A leucine on a short helix sits in the middle of this binding site, with serines, glycines and other greasy side chains around it. It belongs to an ABM domain-containing protein from an Acidimicrobiales bacterium, and the binder was a nanobody of 116 residues. Every structure and every verdict on binding here came from computation, with no experiment behind it.

Target, possibly one domain of the protein: MTVTITIAFEAGEGCRDELVDAMIGVIPDTQAFEGCENIRFVESVDQPGSLLLVEDWASIEHYQRYKAWRAESGTSVLSKGLVKGTPETQVFNPLL

Starting nanobody: QVQLQESGGGLVQAGGSLRLSCAASGNITSKWDYGWYRQAPGKEREFVAGIDPRGTHYADSVKGRFTISRDNAKNTVYLQMNSLKPEDTAVYYCAADEGGDFDIYWGQGTQVTVSS

Predicted starting complex, target first:
Amino acid sequence: MTVTITIAFEAGEGCRDELVDAMIGVIPDTQAFEGCENIRFVESVDQPGSLLLVEDWASIEHYQRYKAWRAESGTSVLSKGLVKGTPETQVFNPLL
Amino acid sequence: QVQLQESGGGLVQAGGSLRLSCAASGNITSKWDYGWYRQAPGKEREFVAGIDPRGTHYADSVKGRFTISRDNAKNTVYLQMNSLKPEDTAVYYCAADEGGDFDIYWGQGTQVTVSS
Repeated sequence: MTVTITIAFEAGEGCRDELVDAMIGVIPDTQAFEGCENIRFVESVDQPGSLLLVEDWASIEHYQRYKAWRAESGTSVLSKGLVKGTPETQVFNPLL
Repeated sequence: QVQLQESGGGLVQAGGSLRLSCAASGNITSKWDYGWYRQAPGKEREFVAGIDPRGTHYADSVKGRFTISRDNAKNTVYLQMNSLKPEDTAVYYCAADEGGDFDIYWGQGTQVTVSS
């Protein structure tokens, strides 16, 4: 059963452009991973630096395998100080 | 789940040194991203240093004075802080990124106070 994943996060002070560039560099590996059906990467109109990933996966199991793979390779976003606070991940069943 | 516990904070005079430790528990691998962040009273949390499989990263304000390292056998990340200044006074937080999808864990913090 297809699932939708959202990840909301905030760029660190002065880090918006670098964070966006870093995510653009990382997302192709996610898009190529088995079971990834769609990714959108968007920014709030009212709050620059407030970012959202919206991902569709073929199943929760495909997403979980991706997470395990990503944990091995890392994204460097935390270790480069590009985000503030804790990103918030949610999992949705599609209704439409 | 992963838990992070910082230690090694305290009171030190300007020019002194401290070594912070961040002990990680749970299923942590050497390939995770780690960071040290700090928050002074009335200020936002700011990046200090990070380590990932490709190397280390430092805020400009600490370059040449602080060194991040890790001991994979002990599941521990360190921050060696030398030539400390009063402006380094803050609560220091350890962070780790699990799951490759911004599943960030934070420790509870350790206070560092640098007196002039």

Numbering runs sequentially along each chain, without an antibody scheme. In the starting model, the target's leucine, L78, was surrounded by the nanobody's Y37, A95, D97 and I104. On one side, the binder's D33, F47, D52 and H57 gathered around target S79. On the other, binder F102 lay against a hydrophobic patch. Each variant was built on the best design so far, called the reference, and compared with it.

## D52Q

D52Q, in CDR2, was predicted to be very harmful. The aspartate had hydrogen-bonded to the target's S76 and S79, whereas glutamine only rested against S79. A short carboxylate is a good acceptor for serine hydroxyls, and the longer, neutral amide probably could not reproduce its geometry.

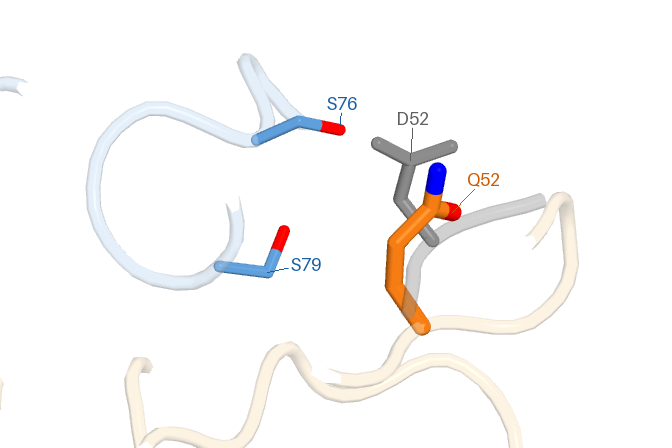
D52Q beside target S76 and S79, with the old side chain in gray, the new one in orange and target residues in blue. The close-ups each come from a single predicted structure, whose polar contacts are dashed; only those that persist from model to model count as bonds in the text.

## D103T

The CDR3 edit D103T made little difference in silico, and the reference stayed. The aspartate had no stable partner on the target, and threonine merely grazed target K67. Neither seemed to contribute much.

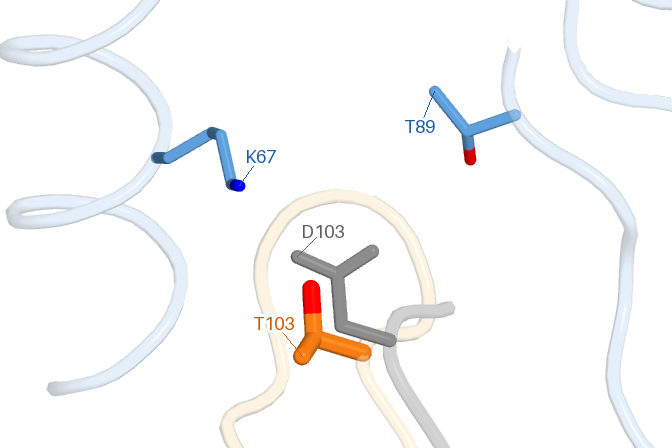
D103T with target K67 and T89.

## G50Q

G50Q, in CDR2, underperformed badly in silico. The glycine had lain just within reach of target S79, and with glutamine the complex could not be modelled with confidence. Glycine has no side chain, so it may have been leaving room for the target's helix.

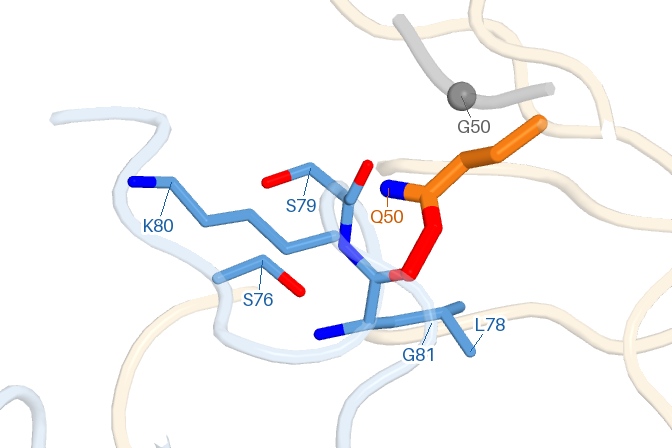
G50Q near target S76, L78, S79, K80 and G81.

## I104L

Swapping isomers in CDR3 with I104L was predicted to be damaging. Both side chains packed against the target's L78 and P87, so the contacts did not explain the loss. Leucine branches one carbon farther from the backbone, which may have suited this surface less well.

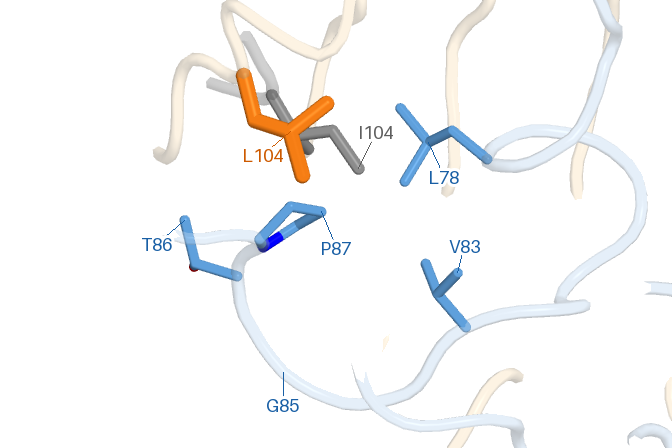
I104L against target L78, V83, G85, T86 and P87.

## I104F

At the same position, I104F outperformed the reference in silico. Phenylalanine kept the contacts with target L78 and P87 and extended them to V83 and T86. Its broad ring probably covered the gap between helix and loop better than either branched side chain. This variant became the reference.

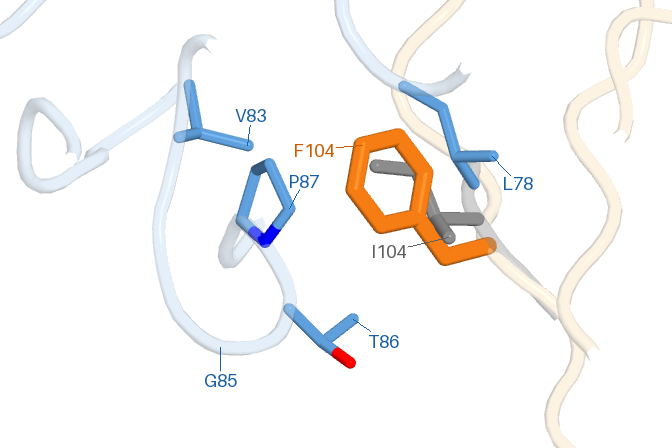
I104F against target L78, V83, G85, T86 and P87.

## E98K

A charge reversal in CDR3, E98K, was predicted to be tolerated, with no gain to carry forward. Glutamate and lysine both leaned on target A71. An alanine offers no charge to pair with, which may be why either sign would do.

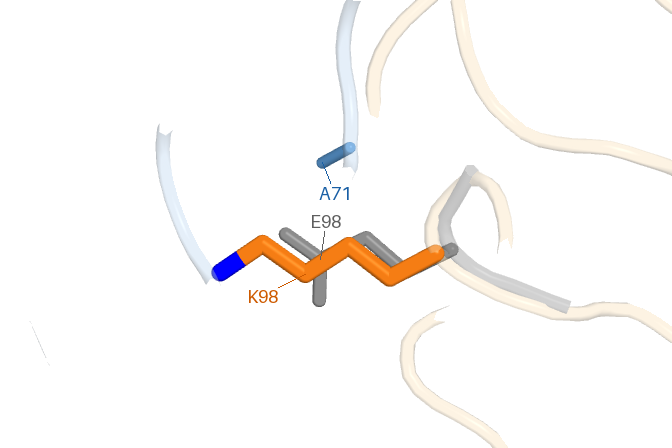
E98K next to target A71.

## G50N

The prediction for G50N was severely damaging. As with glutamine, the glycine's light touch on target S79 gave way to a complex with no reliable pose. Even the shorter amide fared badly, supporting the idea that there was little room here.

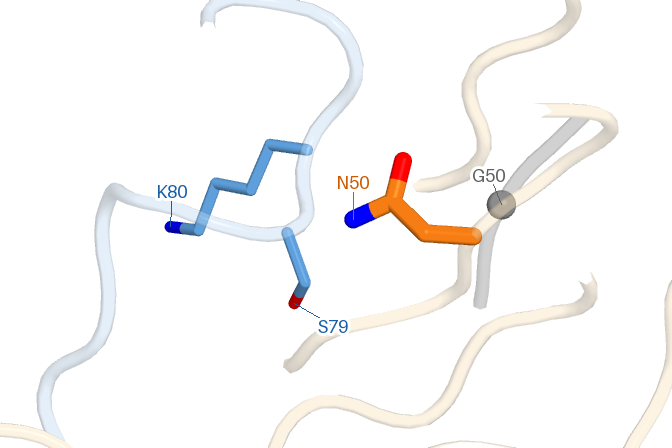
G50N near target S79 and K80.

## Y34F

Y34F, in CDR1, was predicted to be harmless but no improvement, so the reference was unchanged. Either ring only brushed the target's L78 and S79. The tyrosine hydroxyl appeared to be dispensable.

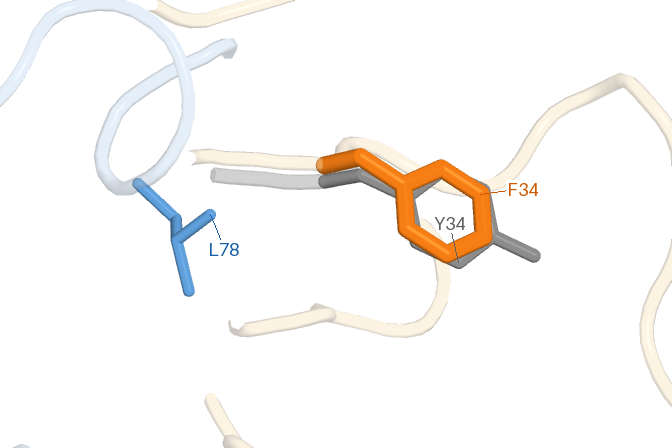
Y34F beside target L78.

## Y34F and P53R

Combining Y34F with the CDR2 edit P53R was predicted to be advantageous. F34 again had only a faint contact with target L78 and S79. Proline had made no lasting contact, but arginine donated a hydrogen bond to the backbone of target E72 and packed against S73. Binder F104 also picked up target G85.

Since Y34F alone had been neutral, arginine was the likely source of the gain. Backbone carbonyls at the end of a helix are often free to accept hydrogen bonds, and they suit a long, positive side chain. Both edits entered the reference.

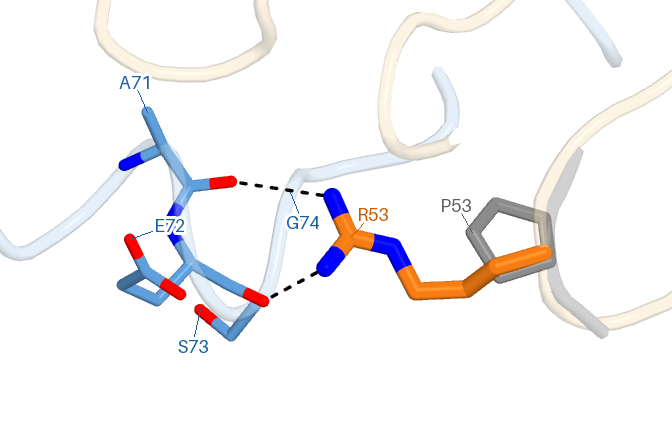
P53R with target A71, E72, S73 and G74.

## F102L

F102L, in CDR3, underperformed in silico. In the reference, the ring spanned the target's I7, F9, M23, T75, V77 and P87. Leucine held on to I7, V77 and P87 but lost the rest, and binder F104 let go of target G85. The smaller side chain apparently left this hydrophobic pocket underfilled.

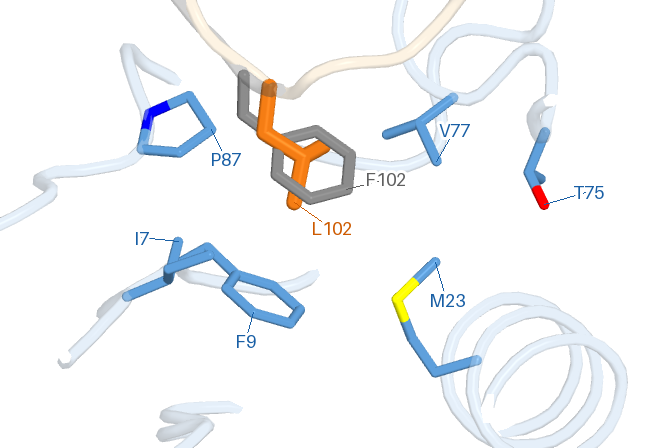
F102L among target I7, F9, M23, T75, V77 and P87.

## R53Y

Revisiting CDR2 with R53Y was predicted to be harmful. Tyrosine lost the hydrogen bond to the target's E72 backbone and only skimmed S73. The neighboring binder residue, R54, also lost its hydrogen bonds to target S76 and the S73 backbone. Arginine's reach and hydrogen-bond donors therefore seemed more useful here than bulk.

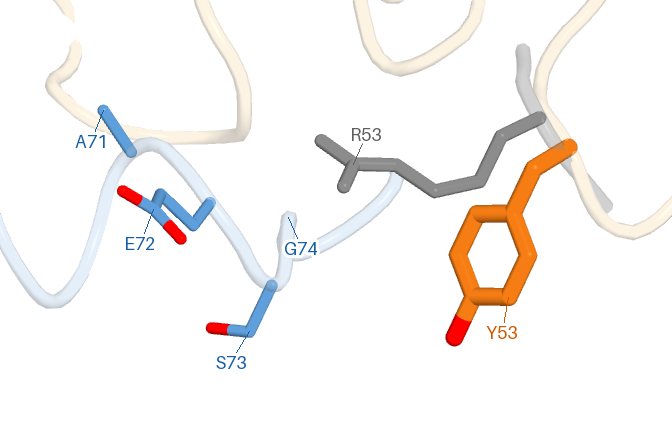
R53Y with target A71, E72, S73 and G74.

## E98K and G100M

Together, the CDR3 edits E98K and G100M were predicted to be damaging. K98 kept the contact with target A71. Where glycine had hovered near the target's K67, R70 and A71, methionine packed against M23, R70 and T75. Meanwhile, binder R54 lost its bonds to target S73 and S76, and binder F104 lost target G85.

E98K had been tolerated on an earlier reference, which cast suspicion on methionine, although G100M was not tested alone.

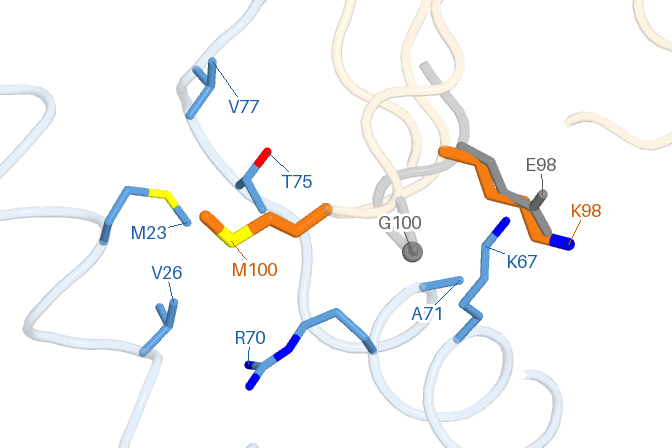
G100M and E98K with target M23, V26, K67, R70, A71, T75 and V77.

## G100L

The single edit G100L also underperformed in silico. Leucine reached much farther than glycine, touching the target's M23, V26, R70, T75 and V77, and binder D33 and D52 gained contacts with target S76. However, binder F102 lost target V77, and R54 again lost its hydrogen bonds. The new packing seemed to come at the expense of the existing fit.

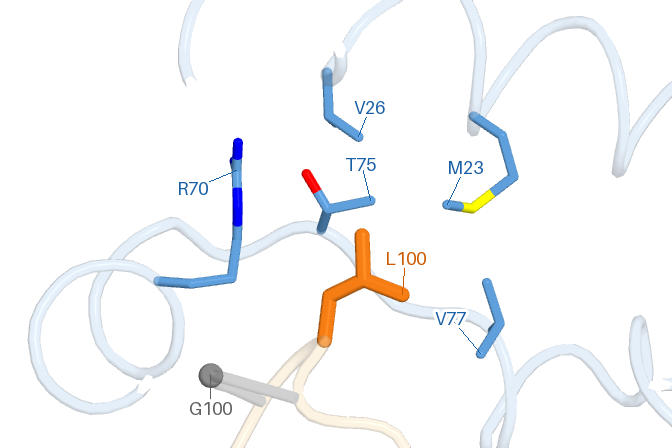
G100L with target M23, V26, R70, T75 and V77, the old binder overlaid on the new pose.

## G100M and D101T

Pairing G100M with its CDR3 neighbor D101T was predicted to be harmful. Methionine packed against the target's M23, V26, R70 and T75 and formed a main-chain hydrogen bond with T75. Threonine gave up the aspartate's salt bridge to target K67 and rested on A71 instead. Binder D33 gained a hydrogen bond to target S76, while R54 lost its bonds and F104 lost target G85. Either edit, or both, could have been responsible.

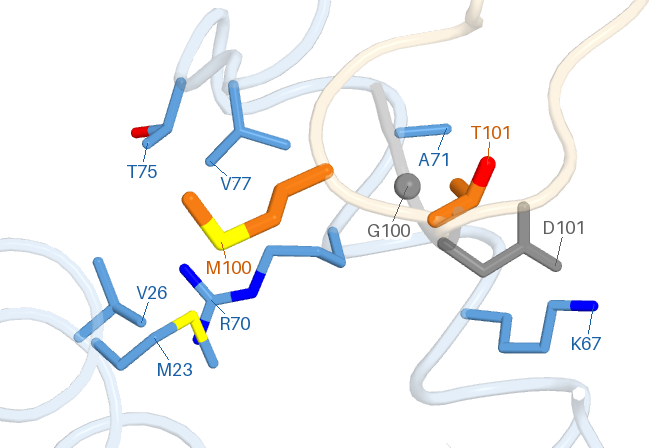
G100M and D101T with target M23, V26, K67, R70, A71, T75 and V77, the old binder overlaid on the new pose.

## H57Q

In CDR2, H57Q underperformed the reference in silico. Histidine had lain against the target's S79 and K80, which glutamine scarcely reached. Binder D52 and R54 both lost hydrogen bonds to target S76, though binder D33 now packed against it. The flat ring probably gave the helix firmer support than a flexible amide could.

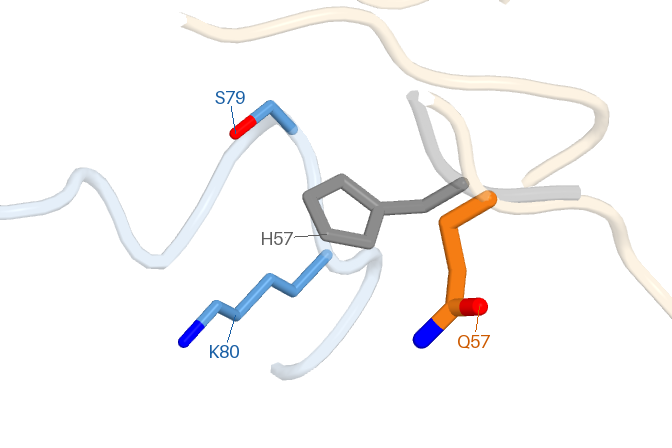
H57Q beside target S79 and K80.

## G100I

G100I was predicted to be damaging. Isoleucine packed against target K67, with no changes seen elsewhere, so the contacts offered no clear cause. Every variant replacing this glycine had underperformed, whichever way the side chain pointed. One possibility is that CDR3 needed a backbone shape that glycine adopts more easily.

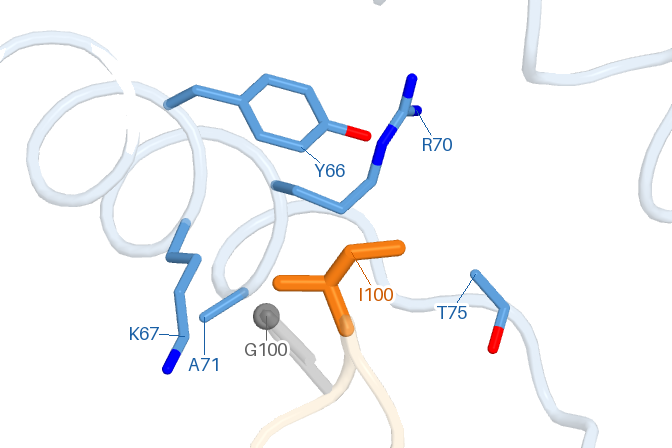
G100I with target Y66, K67, R70, A71 and T75.

## D33N and F34I

The CDR1 pair D33N and F34I fell far short of the reference in silico. Aspartate had bonded to the backbone of target S76 and packed against S79. Asparagine still bonded to S76, but no longer at the backbone, and it left S79. Isoleucine, like the ring before it, hardly touched target L78 and S79.

Binder D52 and R54 lost their bonds to target S76, and F104 lost target G85. Removing the charge may have upset the polar network, or removing the ring may have reshaped the loop. The two effects could not be separated.

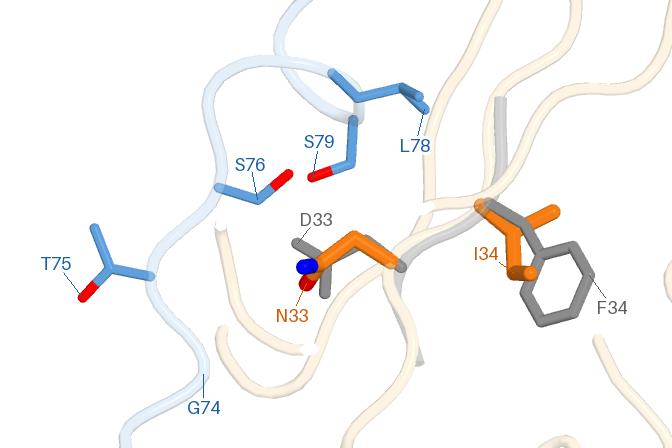
D33N and F34I with target G74, T75, S76, L78 and S79.

## A95L

A95L, at the base of CDR3, was predicted to be highly damaging. Leucine touched target L78 just as alanine had. However, binder Y37 lost both its packing on L78 and its hydrogen bond to that residue's backbone, bonding to the backbone of target V83 instead. Binder R54 also lost its bond to target S76. The extra bulk probably crowded the space that held the target's leucine.

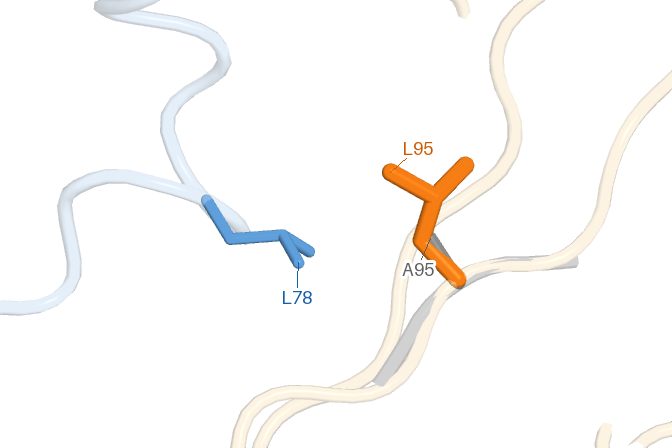
A95L against target L78.

## The resulting design

The best design carried I104F, Y34F and P53R. It far outperformed the starting nanobody in silico, and its interface was predicted with confidence.

Final sequence: QVQLQESGGGLVQAGGSLRLSCAASGNITSKWDFGWYRQAPGKEREFVAGIDRRGTHYADSVKGRFTISRDNAKNTVYLQMNSLKPEDTAVYYCAADEGGDFDFYWGQGTQVTVSS

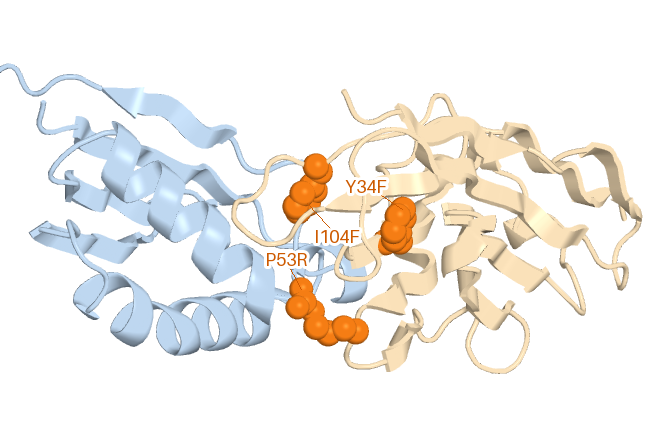
The whole final complex, with the target in pale blue, the binder in pale orange and the side chains that differ from the start as orange spheres.

## What this target wants

The predictions favor a snug seat for target L78, formed by the binder's Y37, a small alanine at 95, D97 and a phenylalanine at 104 that extends over the target's V83 to P87 loop. They also favor phenylalanine at binder position 102, filling the pocket around target I7, F9, M23 and V77. Leucine underperformed at both aromatic positions.

Along the target's E72 to K80 stretch, the models prefer specific polar partners from the binder: aspartate at 52 for the serine hydroxyls, arginine at 53 for the E72 backbone and histidine at 57 against S79 and K80. Binder D33, R54 and D101 also made polar contacts that look worth keeping, though none was tested alone.

Binder positions 98 and 103 tolerated the edits tried, and 34 accepted either tyrosine or phenylalanine. The predictions argue against replacing the glycines at 50 and 100 or enlarging A95. At position 100 in particular, extra contacts with the target did not bring better predicted binding.